Editing a minibinder against acylphosphatase

The target is acylphosphatase from Pleosporales.

Target sequence: MSDKRISFKVDGEVQGVNFRSFTQKQAKSIGVTGFVSNASDGTVQGEAQGSEDKIKEFIQHLNKGPSAASVSGVEHNDISSKSGESGFNVQ

Starting binder sequence: SPYPAAEVKRDKDGYVEITLFEGGVRSSVYMPPPPSSEELIRKLEEQARKIREAYRRGGADSEEYRRLAEEFRRLIRELKEEVRRAQ

Backbone model:
Amino acid sequence: MSDKRISFKVDGEVQGVNFRSFTQKQAKSIGVTGFVSNASDGTVQGEAQGSEDKIKEFIQHLNKGPSAASVSGVEHNDISSKSGESGFNVQ
Amino acid sequence: SPYPAAEVKRDKDGYVEITLFEGGVRSSVYMPPPPSSEELIRKLEEQARKIREAYRRGGADSEEYRRLAEEFRRLIRELKEEVRRAQ
Repeated sequence: MSDKRISFKVDGEVQGVNFRSFTQKQAKSIGVTGFVSNASDGTVQGEAQGSEDKIKEFIQHLNKGPSAASVSGVEHNDISSKSGESGFNVQ
Repeated sequence: SPYPAAEVKRDKDGYVEITLFEGGVRSSVYMPPPPSSEELIRKLEEQARKIREAYRRGGADSEEYRRLAEEFRRLIRELKEEVRRAQ
């Protein structure tokens, strides 16, 4: 059974509120690999890979966000998986 | 998997997840409860049903499917903007 990989984009008041650190902590706890970064358009974006159930849990955490964030939505798309990836990085 | 080709789901807390299969990719948007968007959500649900029917008739590359998917994306964008404005 192969892992699922997504790209994601978090809209809202999501920069300057420790969103990337929050995301990394949740990803490590769940067991999802990938990365997260702040984008120039004010969103938080990245990629995440794991089992389907782990990815669903990860997306729900993104929609909550840290207490200081105000998330208006999480867009995500299936993308090709990577082999050999470990960890979840803040970029 | 393309099934369902389009879907609108709501949970007990009013969160909405909208899914569309297009171009070989399943894409979704998950958002907090939209304020006063009952008509728009109804339109999205109806459109999702039409997309599922079009998928059965001719698949995701048919002209019928593509036209319905374009309108679905427009409605999704409209709903996202309503949620954003309520923040």

All structures and binding effects described here are computed predictions, and none has been measured.

How does changing the binder's methionine 31 to tryptophan affect the thermodynamic favourability of binding? It is predicted to go down. Met31, on the binder's third strand, grazes the target's Asn63, Ser72 and Gly73. With tryptophan the binder cannot be placed reliably, perhaps because the ring is too bulky. The starting design remains the template, the best design so far.

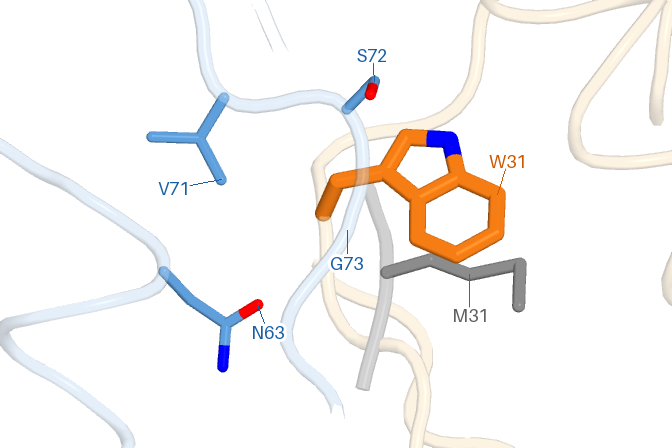
Methionine 31 to tryptophan, with the old side chain gray, the new one orange and the target's Asn63, Val71, Ser72 and Gly73 blue. Each close-up shows one of several predicted models, with close polar atoms joined by dashes; some don't hold up in repeat predictions, and the text doesn't count them.

Is predicted binding lower or higher after changing the binder's valine 83 to tyrosine? Lower. Val83, on the second helix, rests against the target's Ser72. The variant's placement is uncertain, and a large ring may not fit where the compact valine does.

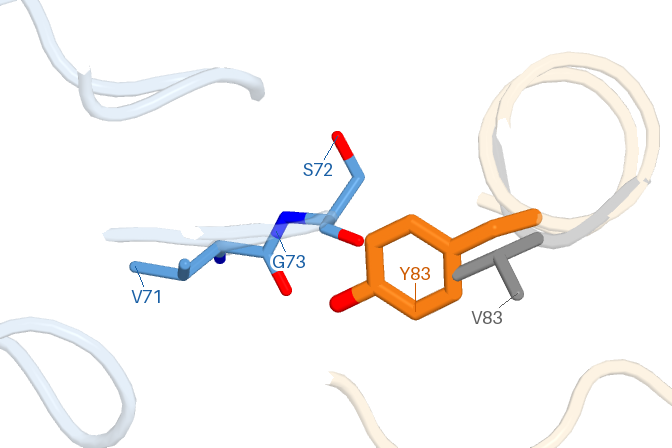
Valine 83 to tyrosine, overlaid on the template's pose, with the target's Val71, Ser72 and Gly73.

Imagine a binder that differs from the template only by methionine 31 to tyrosine. How would its affinity compare? It is expected to be lower. Methionine's light touch on the target's Asn63, Ser72 and Gly73 again gives way to an uncertain binding arrangement, suggesting that rigid aromatic rings suit this spot poorly.

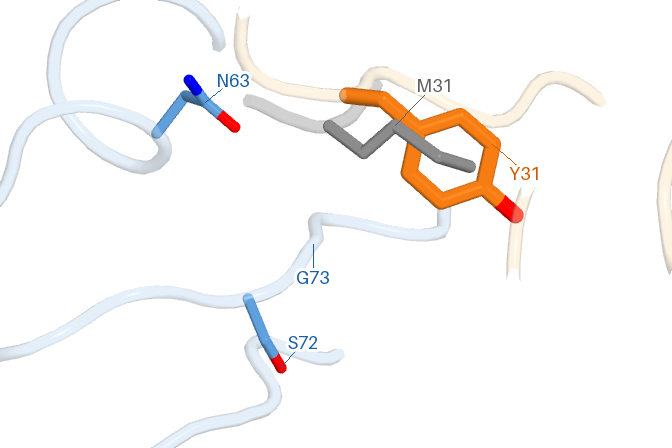
Methionine 31 to tyrosine, with the target's Asn63, Ser72 and Gly73.

Does changing the binder's methionine 31 to glutamate improve or worsen binding? It is predicted to worsen it. No dependable complex emerges here either. Glutamate has no ring, so bulk cannot be the whole explanation, and the position may prefer a chain that is both flexible and nonpolar.

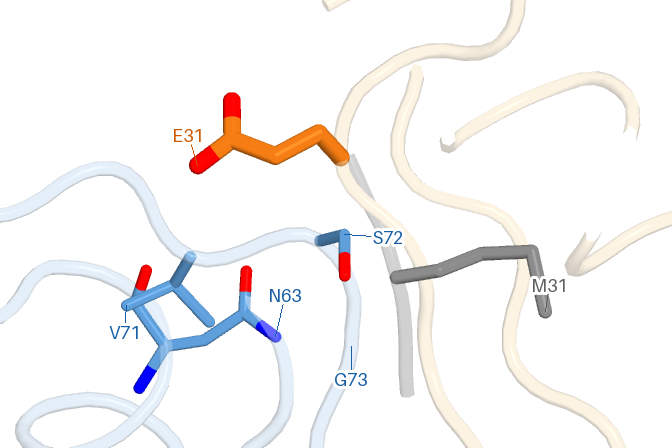
Methionine 31 to glutamate, overlaid on the template's pose, with the target's Asn63, Val71, Ser72 and Gly73.

What happens to the favourability of binding when a step changes the binder's valine 25 to alanine and serine 28 to leucine? It is computed to fall. On the third strand, Val25 leans on the target's Asn77, while Ser28 lies against the target's His76 and pairs with it through backbone hydrogen bonding. Alanine offers less packing surface and leucine demands more room, but the variant has no trustworthy placement, and neither edit can be blamed alone.

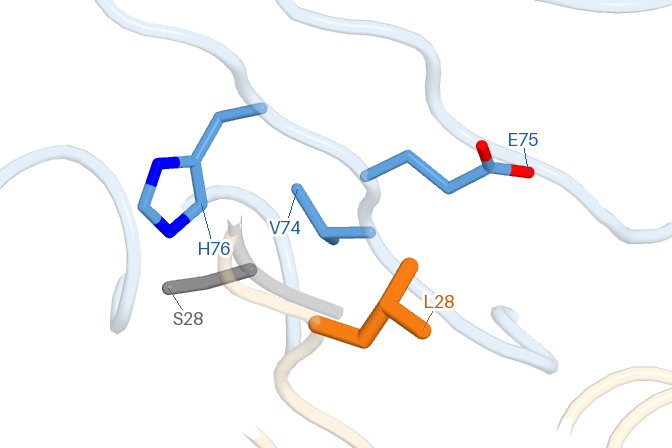
Serine 28 to leucine, with the target's Val74, Glu75 and His76.

Is binding weaker or stronger after changing the binder's arginine 26 to histidine? Neither; the prediction is essentially the same. This third-strand residue keeps its backbone hydrogen bond to the target's Asp78, which needs no particular side chain. Hydrogen bonds from the binder's Ser27 to the target's Asn77 and from the binder's Tyr30 backbone to the target's Asn63 disappear without evident cost. The template stays.

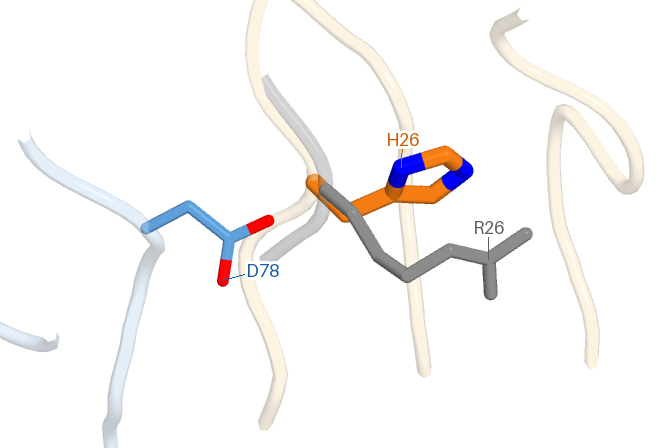
Arginine 26 to histidine, with the target's Asp78.

Suppose the template's only edit is serine 27 to glutamate. How would affinity compare? It is predicted to be lower. Ser27, on the third strand, hydrogen bonds to the target's Asn77. With the longer, negative glutamate the binder's position becomes unclear, possibly through repulsion from the target's Glu75 and Asp78.

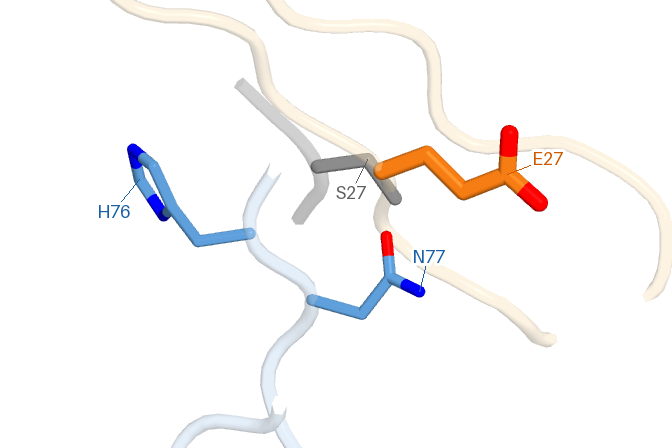
Serine 27 to glutamate, with the target's His76 and Asn77.

Can you tell whether changing the binder's serine 27 to lysine improves or worsens binding? It improves predicted binding. Lysine gives up the hydrogen bond and only brushes the target's His76 and Asn77, while the binder's Gln87 gains packing against the target's Ser70. The contrast with glutamate suggests that positive charge suits this acidic stretch of the target, although no salt bridge to Lys27 appears. Lys27 joins the template.

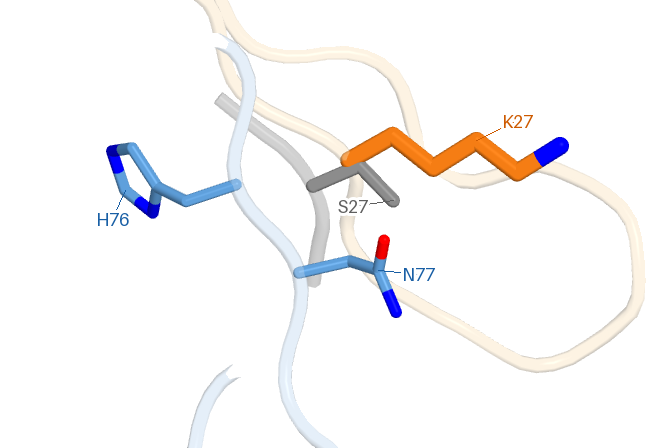
Serine 27 to lysine, with the target's His76 and Asn77.

How is the favourability of binding affected by methionine 31 to tryptophan in this new template? It drops sharply in the prediction. Met31 still skims the target's Asn63, Ser72 and Gly73, and tryptophan again leaves the complex poorly defined. Lys27 apparently makes the ring no easier to accommodate.

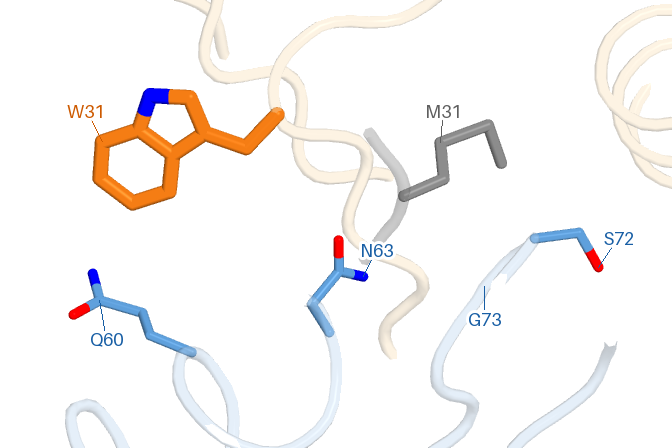
Methionine 31 to tryptophan, overlaid on the template's pose, with the target's Gln60, Asn63, Ser72 and Gly73.

Is modelled binding lower or higher after changing the binder's arginine 26 to glutamate? Lower. In this template Arg26 makes only glancing contact with the target's His76, Asn77 and Asp78. Glutamate does the same, so the contacts do not explain the loss.

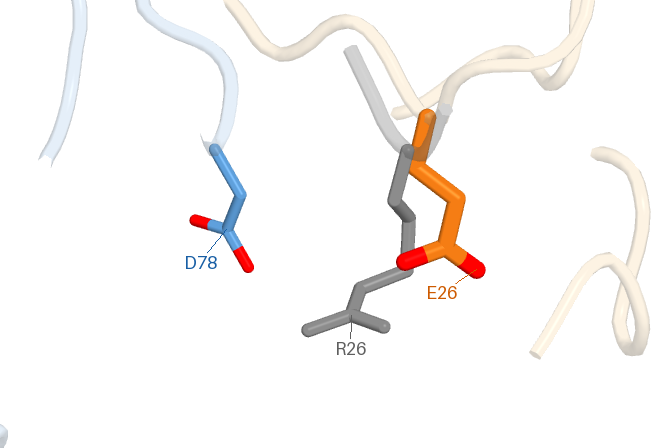
Arginine 26 to glutamate, with the target's Asp78.

Picture the template with just glutamate 17 changed to valine. How would its affinity compare? It is expected to be much lower. Glu17, on the second strand, hydrogen bonds to the target's His76, whereas the short, nonpolar valine makes no lasting contact. The binder's Tyr30 also loses its packing on the target's Gln60 and its backbone hydrogen bond to the target's Asn63, so the damage may spread beyond the edited site.

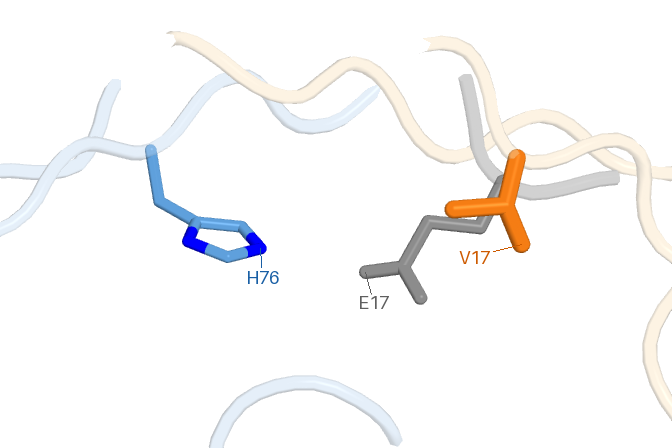
Glutamate 17 to valine, with the target's His76.

Does changing the binder's valine 29 to isoleucine help or harm binding? It is predicted to help. Val29, on the third strand, sits against the target's Glu75. Isoleucine keeps that contact and also reaches the target's Gly73, plausibly because its extra carbon fills space beside a residue with no side chain. Ile29 is carried forward with Lys27.

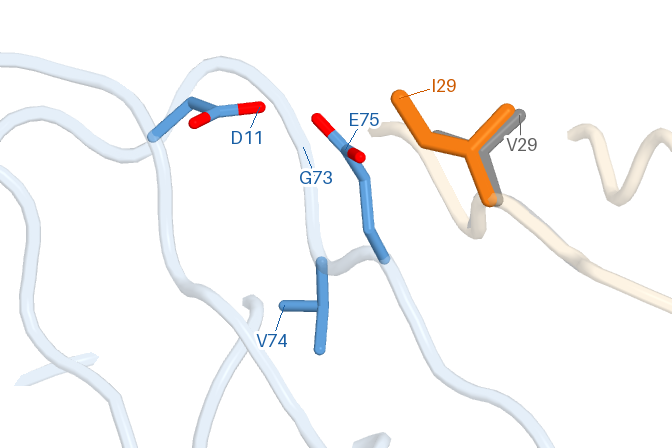
Valine 29 to isoleucine, with the target's Asp11, Gly73, Val74 and Glu75.

How does the favourability of binding respond to changing the binder's proline 35 to isoleucine? It is computed to go down. Neither residue holds a contact with the target from this loop. The binder's Val25 gains packing on the target's Asn77, but the binder's Pro32 loses it on the target's Asn63. Proline's rigidity may help shape the loop.

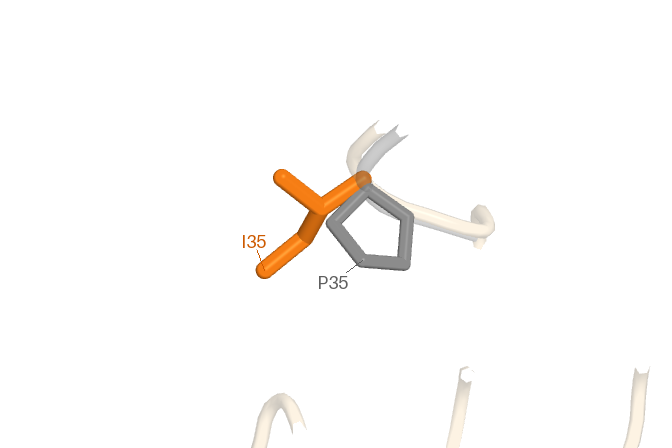
Proline 35 to isoleucine, with no target residue near enough to draw.

Is predicted binding weaker or stronger after changing the binder's arginine 26 to threonine? Much weaker. Both residues scarcely meet the target's His76, Asn77 and Asp78. The binder's Pro32 loses its packing against the target's Asn63, but the contacts leave the size of the drop unexplained.

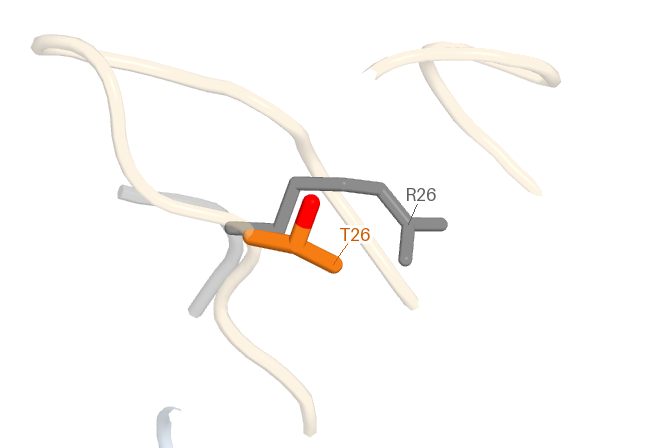
Arginine 26 to threonine, with no target residue near enough to draw.

Imagine a step that changes the template's serine 28 to tyrosine and tyrosine 30 to threonine. How would affinity compare? It is predicted to be much higher. Both third-strand positions keep their backbone pairing, 28 with the target's His76 and 30 with its Val74, and Tyr28 lies against His76 as serine does. Thr30 gives up tyrosine's packing on the target's Ile59, Gln60 and Asn63, and hydrogen bonds to Asn63 through its side chain instead of its backbone.

Elsewhere, the binder gains packing from Tyr15 onto the target's Asn63, and from Val25 and Lys27 onto the target's Asn77. It loses Glu17's hydrogen bond, Pro32's packing and Lys80's salt bridge with the target's His76, Asn63 and Glu75, respectively. A broad ring by His76 and a small polar group by Asn63 may seat the strand better, but neither edit can take the credit alone. Both enter the template.

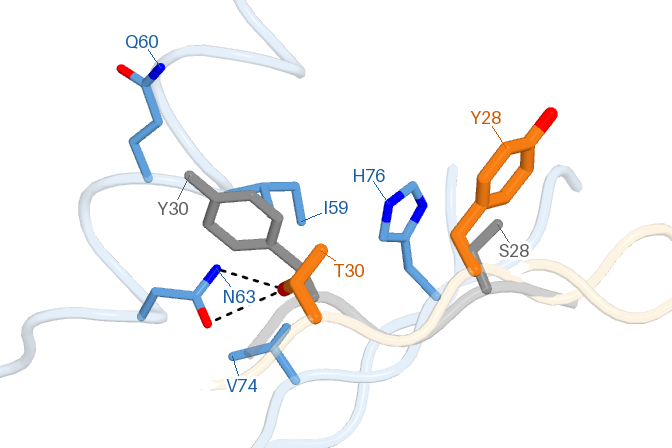
Serine 28 to tyrosine and tyrosine 30 to threonine, with the target's Ile59, Gln60, Asn63, Val74 and His76.

Can you tell whether changing the binder's aspartate 13 to lysine and methionine 31 to tryptophan improves or worsens binding? It greatly worsens predicted binding. Asp13, in a loop, has no stable target contact, and lysine just reaches the target's Gln60. Trp31 brushes the target's Asn63 but no longer its Ser72 or Gly73. The binder also loses packing from Val25 and Lys27 onto the target's Asn77, and from Pro32 onto the target's Ser72. Earlier steps make tryptophan a suspect, though lysine's share is unknown.

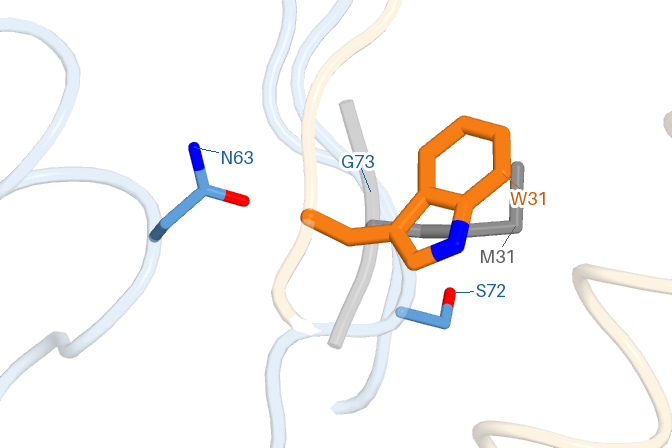
Methionine 31 to tryptophan, with the target's Asn63, Ser72 and Gly73.

The best design overall carries Lys27, Tyr28, Ile29 and Thr30. Its interface is modelled with confidence, and it is predicted to bind far better than the starting design.

Final binder sequence: SPYPAAEVKRDKDGYVEITLFEGGVRKYITMPPPPSSEELIRKLEEQARKIREAYRRGGADSEEYRRLAEEFRRLIRELKEEVRRAQ

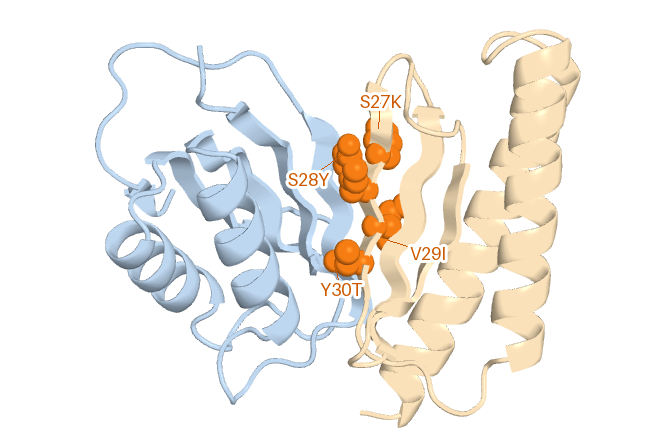
The final complex, with the target pale blue, the binder pale orange and side chains that differ from the start as orange spheres.

The predictions favour a binder whose third strand pairs backbone to backbone with the target's Val74 and His76. Along that binder strand they prefer positive lysine at 27, the fuller hydrophobic isoleucine at 29, an aromatic 28 combined with a small polar 30, and flexible methionine at 31. Around it, the binder's Tyr15, Val25, Pro32, Val83 and Gln87 supply packing, while its positive Arg73 and Lys80 form salt bridges with the target's Glu75 and Asp11, respectively.

On the binder, the predictions also favour keeping Glu17, Pro35 and Arg26, although histidine at 26 looks neutral in the starting design. They count against aromatic rings or glutamate at 31, glutamate at 26 or 27, threonine at 26, tyrosine at 83, and alanine at 25 combined with leucine at 28.